Mutating a minibinder against a Megalodesulfovibrio gigas receiver protein

The target is a putative response regulator receiver protein from Megalodesulfovibrio gigas. Its site spans parts of two helices, a strand and nearby loops.

Target sequence: MTSTILVATSRLPDLAEFLQGLGSSGKALRHVESGAAALAVAADTPPQLIVFDHVLPDGNPLEFAGKLLQINALINAAVMDPRDEEAFHEASEGLGLLGHLPLQPDEADGRALVARLAQVLGE

Starting binder, 93 residues: QFKAKITLEQFDYFIEKLAAFGKAQKDENPEFYEQIDEAVEELKKVLEKLIKKGKESVSLDDIYEIAKKEVKGNKELLAIFLLFLEYLERNNQ

The predicted pose of the binder on its target:
Amino acid sequence: MTSTILVATSRLPDLAEFLQGLGSSGKALRHVESGAAALAVAADTPPQLIVFDHVLPDGNPLEFAGKLLQINALINAAVMDPRDEEAFHEASEGLGLLGHLPLQPDEADGRALVARLAQVLGE
Amino acid sequence: QFKAKITLEQFDYFIEKLAAFGKAQKDENPEFYEQIDEAVEELKKVLEKLIKKGKESVSLDDIYEIAKKEVKGNKELLAIFLLFLEYLERNNQ
Repeated sequence: MTSTILVATSRLPDLAEFLQGLGSSGKALRHVESGAAALAVAADTPPQLIVFDHVLPDGNPLEFAGKLLQINALINAAVMDPRDEEAFHEASEGLGLLGHLPLQPDEADGRALVARLAQVLGE
Repeated sequence: QFKAKITLEQFDYFIEKLAAFGKAQKDENPEFYEQIDEAVEELKKVLEKLIKKGKESVSLDDIYEIAKKEVKGNKELLAIFLLFLEYLERNNQ
């Protein structure tokens, strides 16, 4: 497992503040434009965390998070999703997600996610 | 033999990850899923006991010793515990 955070999104320029927050980790940041590409990276060069954007060109982020468990359950996952916490919890139950993000996460959201990742990795 | 110590929040998260992994195996490996599900249930009991004692953290050796007592004679369940604890040790060095 590499010290890398992978972001799966087709709108990377819209996420600049979030990426700045993720950068506080000191981990390498990688980007792919689809869920299938994220799963390929997971199989080849497993990151510590994958963040799935809400809108992906090739499918549902929660379905990709489920497929990720079959590829490598040790990879942590977070999802951008517009639902409130209760509705999202119901939709994502059983996936063991590290985090739930708003559609337009800011720098503080990125820092909080990295802090959570560091906590669960014992860093 | 395990040196790492984890918070109960870490323990809870990793139990949920083990449960998610087991569920992902259900269709192709239903027997393995059932073994993992049993391990998850025992680990949850350990976590509940630690919470009731007001603990904030626990050593992996303590988790192992408590879990080993609960699953006497079940080699397959103990093997799952050891794999789980080895994973935690590596990630909490």

Every structure and outcome here is a computational prediction, not a measurement. Mutations are always in the binder, and each trial is compared with the baseline, the best design so far.

Trial 1 is Q10L/K17L/F21L, all in helix 1. Gln10 hydrogen-bonds to the backbone of target Gln119. Lys17 bonds to the backbone of target Ala73 and Ile75 and lies against Gly96, while Phe21 rests on target Ala73. The modelled interface deteriorates sharply, and the binder cannot be placed reliably. Leucine side chains cannot form hydrogen bonds, a plausible cause.

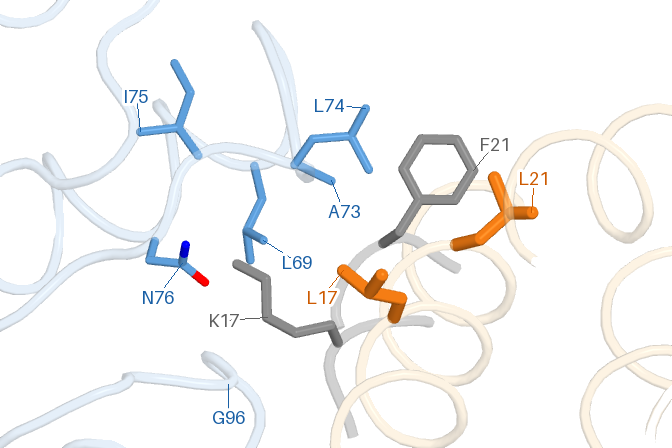
K17L/F21L near target Ala73, Ile75 and Gly96, with old side chains gray, new ones orange and target residues blue. Dashes in these pictures mark polar contacts in a single prediction; the discussion ignores those that don't recur across predictions.

Trial 2 makes T7V/F21M/Y87D. Thr7, in strand 1, has no lasting target contact; Phe21 meets target Ala73, and Tyr87, in helix 4, meets target Leu74. The variant is expected to reduce affinity greatly, and its placement is uncertain. Removing both rings, and putting a charge near a leucine, may spoil the nonpolar packing.

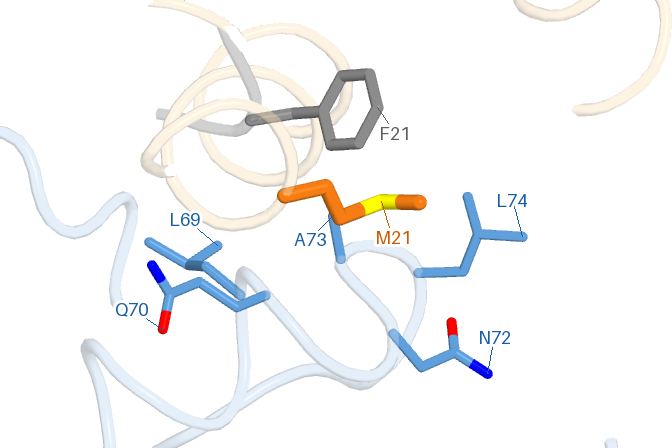
F21M beside target Leu69, Ala73 and Leu74.

Trial 3 tests E9K/E16Q/N91R. Glu9 forms a salt bridge with target Arg116 and both hydrogen-bonds to and leans on Gln119. Glu16 grazes target Gly96, and Asn91 grazes target Leu121 and Gly122. The modelled interface deteriorates, with no dependable binding position. Lys9 would face a like charge on the target's arginine, the likeliest problem.

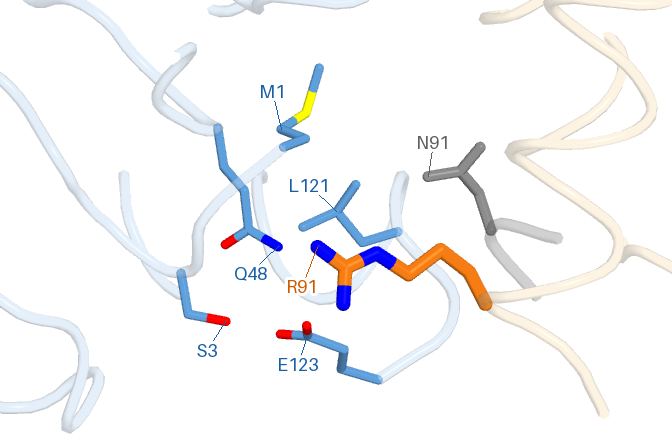
N91R near target Met1, Leu121 and Glu123.

Trial 4 introduces A20L/A24F/N92G. Ala20 sits against target Leu69 and Leu95. Ala24 brushes target Leu69 and Gln70, and Asn92 brushes target Leu121 and Gly122. Predicted affinity falls steeply, and no clear arrangement emerges. The larger side chains may not fit where helix 1 approaches the target closely.

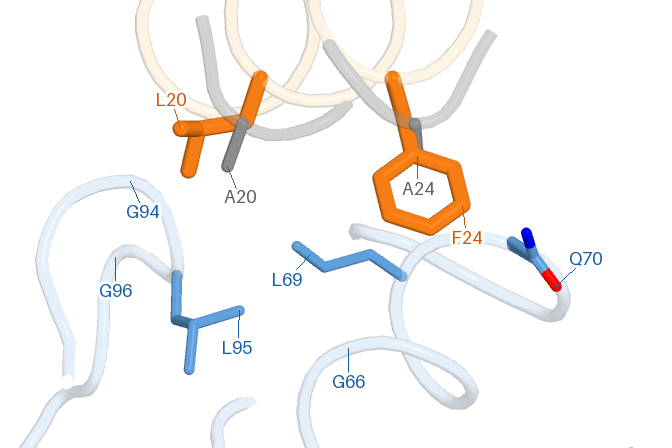
A20L/A24F facing target Leu69, Gln70 and Leu95.

Trial 5 is Q25M/E70Y, in helices 1 and 3. Neither original residue contacts the target consistently. The modelled interface improves greatly, and both mutations enter the baseline. Met25 now lies against target Gln70, while binder Tyr70 makes no stable contact. Phe84 also gains packing on target Leu74, and Tyr87 on target Leu121. Methionine's flexible, nonpolar chain may extend the interface, though either mutation could be responsible.

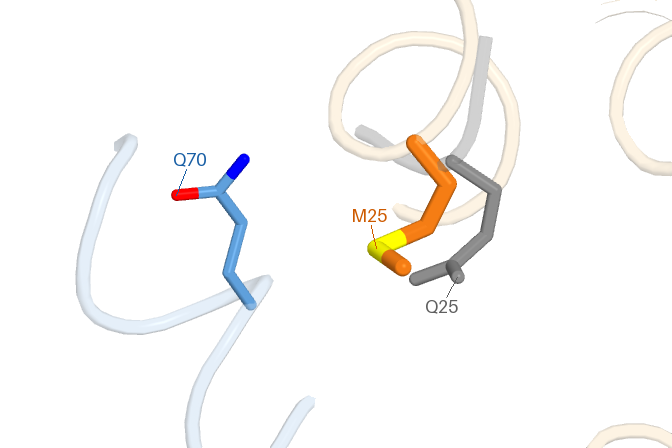
Q25M beside target Gln70.

Trial 6 applies Q10S/F21V/A24L. In this baseline, Gln10 rests on target Val120 and bonds to its backbone, and Phe21 meets target Ala73. Ala24 touches target Leu69, and its backbone bonds to target Gln70. A large drop in affinity is expected, and the complex is poorly defined. Serine and valine may be too short, and leucine too bulky.

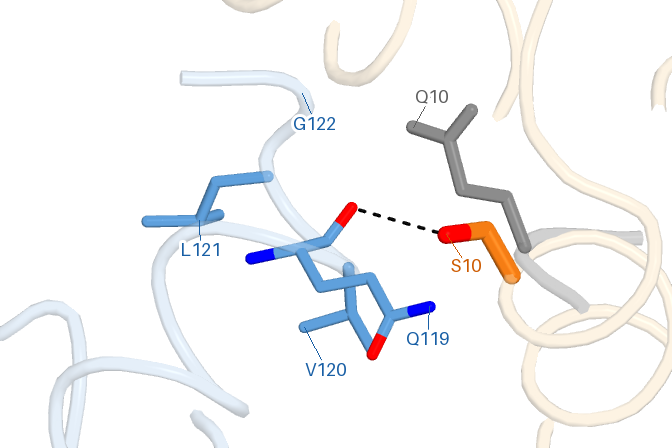
Q10S near target Gln119 and Val120.

Trial 7 makes E9H/Y87R. Glu9 engages target Arg116 and Gln119, while Tyr87 lies on target Leu121. Here the modelled interface deteriorates badly. His9 keeps the Gln119 contacts but lacks the salt bridge, and Arg87 packs against target Met1. Asn91 gains a bond to the backbone of target Leu121, while Gln10 loses its bond to target Val120. The missing negative charge probably contributes.

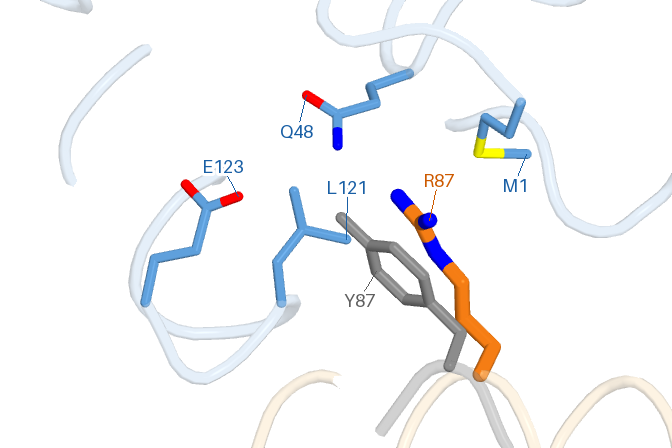
Y87R among target Met1, Gln48 and Leu121.

Trial 8 tests E9N/A20I, replacing the partner of target Arg116 and the alanine against target Leu69 and Leu95. The pair is expected to reduce affinity substantially, and the binder finds no reliable position. Neutral asparagine cannot make a salt bridge, and branched isoleucine may crowd the leucines.

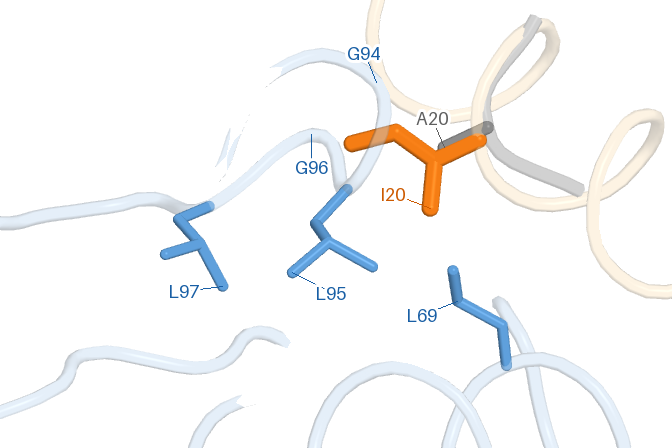
A20I facing target Leu69 and Leu95.

Trial 9 is V46E/L83A. Val46, in helix 2, has no persistent target contact, and Leu83, in helix 4, only skims target Leu74. The modelled interface improves, so both mutations are kept. Glu46 likewise makes no stable contact, and Ala83 still skims the same leucine. The contacts do not explain the gain.

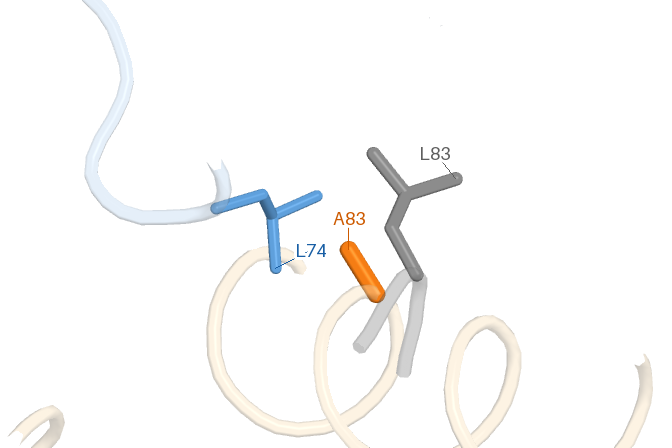
L83A near target Leu74.

Trial 10 introduces F14I/D62E. Phe14 touched target Val120 in the starting design, but neither it nor Asp62, in helix 3, holds a contact in this baseline. Predicted affinity drops sharply. Neither replacement engages the target, although Glu16 gains packing on target Gly96 and Tyr87 a hydrogen bond to target Gln48. The contacts leave the loss unexplained; Phe14 may support the binder's own fold.

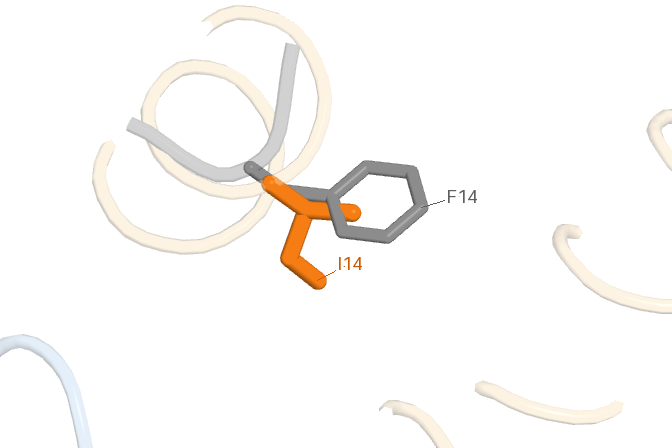
F14I, with no target residue close enough to draw.

Trial 11 makes I51E/E89D, in helices 2 and 4, where neither residue has a regular target contact. The modelled interface is essentially unchanged, and the baseline stays. The replacements also make no lasting contact, which probably explains the tolerance.

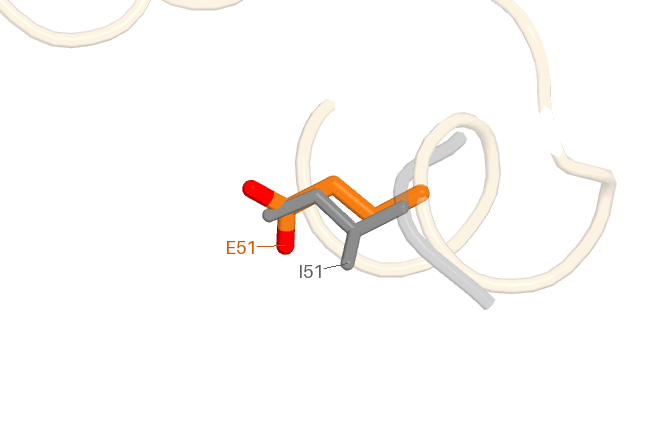
I51E, with no target residue within drawing range.

Trial 12 tests Q10I/F84W. Gln10 bonds to and rests on target Val120, and Phe84 covers target Ala73 and Leu74. The modelled interface deteriorates markedly. Ile10 packs against target Gln119 and Val120 without a hydrogen bond, and Trp84 retains only Leu74. Lys17 and Asn91 gain packing on target Gly96 and Gly122, respectively, but Tyr13 loses packing on target Asn76, and Asn92 its bond to target Leu121. Extra nonpolar contact apparently does not make up for these losses.

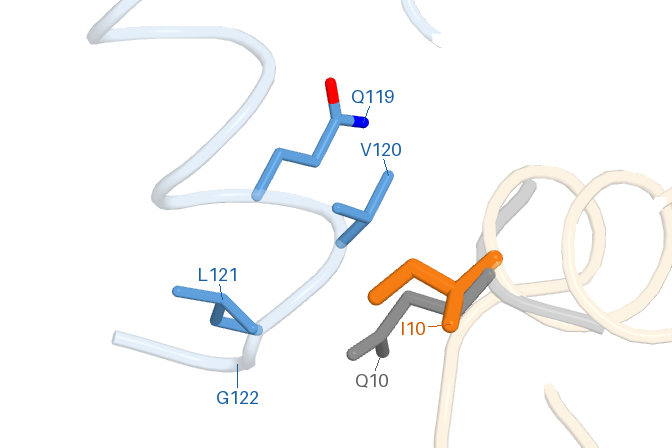
Q10I beside target Gln119 and Val120.

Trial 13 is E9S/Q10N, at the residues engaging target Arg116, Gln119 and Val120. This is expected to reduce affinity severely, and the predicted placement is unreliable. Both replacements are polar but shorter, and serine is uncharged, suggesting that reach and charge matter.

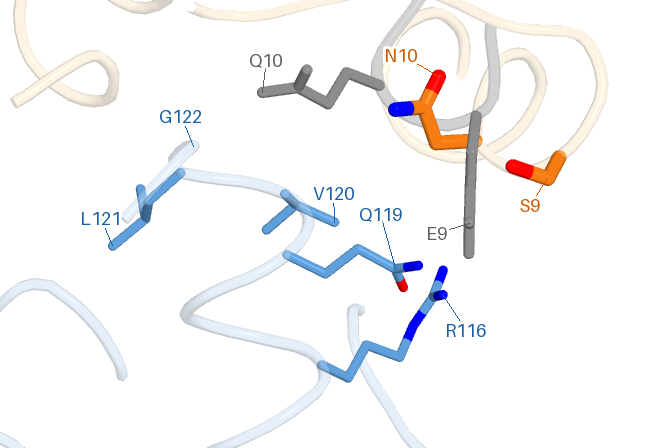
E9S/Q10N near target Arg116, Gln119 and Val120.

Trial 14 applies Y13T/K17Y. Tyr13 hydrogen-bonds to target Asn76 and nestles against it, Leu98 and Val120. Lys17 bonds to the backbone of target Ala73 and Ile75. The modelled interface deteriorates greatly, leaving no well-defined complex. Threonine probably cannot fill the ring's space, nor tyrosine mimic lysine's flexible reach to backbone carbonyls.

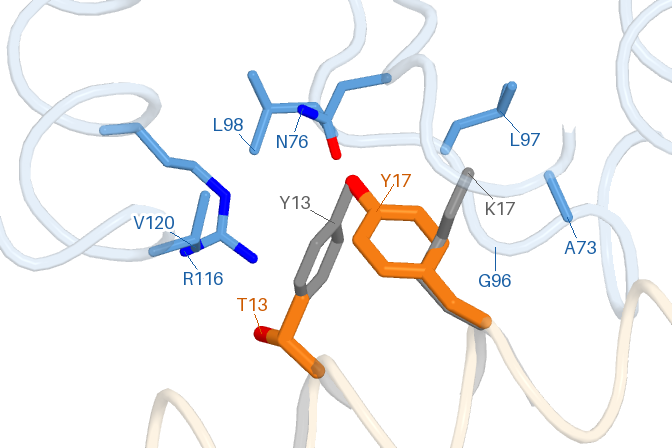
Y13T/K17Y facing target Ala73, Asn76, Leu98 and Val120.

Trial 15 makes K23I/N92S. Lys23 lightly touches target Glu93 and Gly94, and Asn92 bonds to the backbone of target Leu121. The variant is expected to reduce affinity. Ile23 only grazes target Gly94 and Ser92 only grazes target Gly122, so the missing hydrogen bond may account for part of the decline.

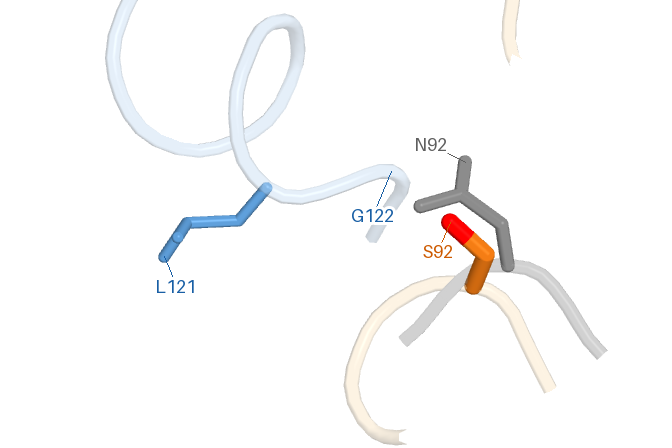
N92S near target Leu121 and Gly122.

Trial 16 is A67G/Y87L/R90K. Tyr87 lies against target Met1 and Leu121, while Ala67, in helix 3, and Arg90, in helix 4, lack stable contacts. The combination is expected to enhance affinity and becomes the baseline. Leu87 merely brushes the same partners, and Gly67 and Lys90 remain unengaged. Lys23 and Asn91 gain bonds to the backbones of target Glu93 and Leu121, respectively, and Ala83 settles against target Leu74. A smaller, uncharged residue at 87 may let helix 4 seat better, but no mutation is tested alone.

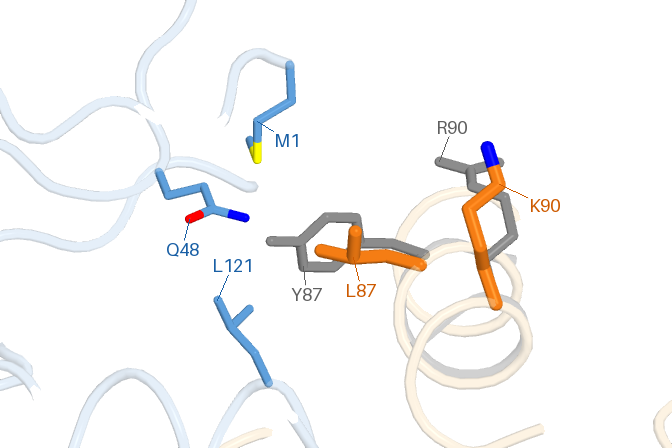
Y87L/R90K near target Met1, Gln48 and Leu121.

The best design overall carries Q25M/V46E/A67G/E70Y/L83A/Y87L/R90K. Its modelled interface is confidently predicted and much improved over the start.

Final sequence: QFKAKITLEQFDYFIEKLAAFGKAMKDENPEFYEQIDEAVEELKKELEKLIKKGKESVSLDDIYEIGKKYVKGNKELLAIFLAFLELLEKNNQ

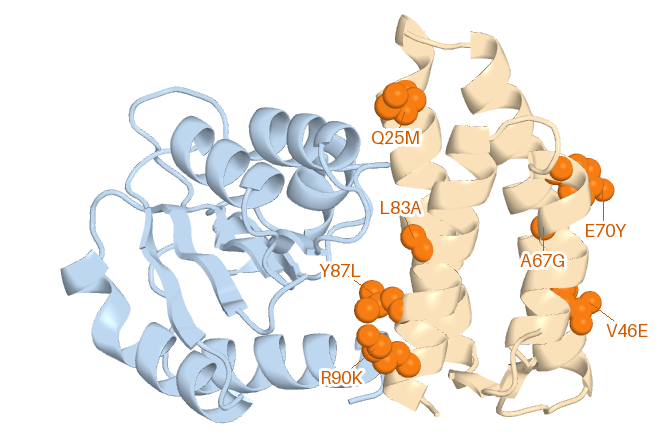
The final complex, with the target pale blue, the binder pale orange and side chains that differ from the start as orange spheres.

Because mutations came in groups, preferences at single positions are inferences. The predictions favor a binder whose helix 1 carries most of the interface. It offers acidic Glu9 to target Arg116, long polar Gln10 to the backbone of target Gln119 and Val120, and aromatic Tyr13 to target Asn76, Leu98 and Val120. Lys17 and Lys23 donate hydrogen bonds to target loop backbones. Small Ala20 and Ala24 fit against target Leu69, with Phe21 on target Ala73 and Met25 on target Gln70.

In helix 4, the predictions favor nonpolar Ala83 and Phe84 against target Leu74, leucine at 87, and Asn91 and Asn92 bonding to the backbone of target Leu121. They disfavor variants that remove the charge at 9, replace Gln10 or Lys17, enlarge 20, 24 or 84, put a charge at 87, or give up the rings at 13, 14 or 21.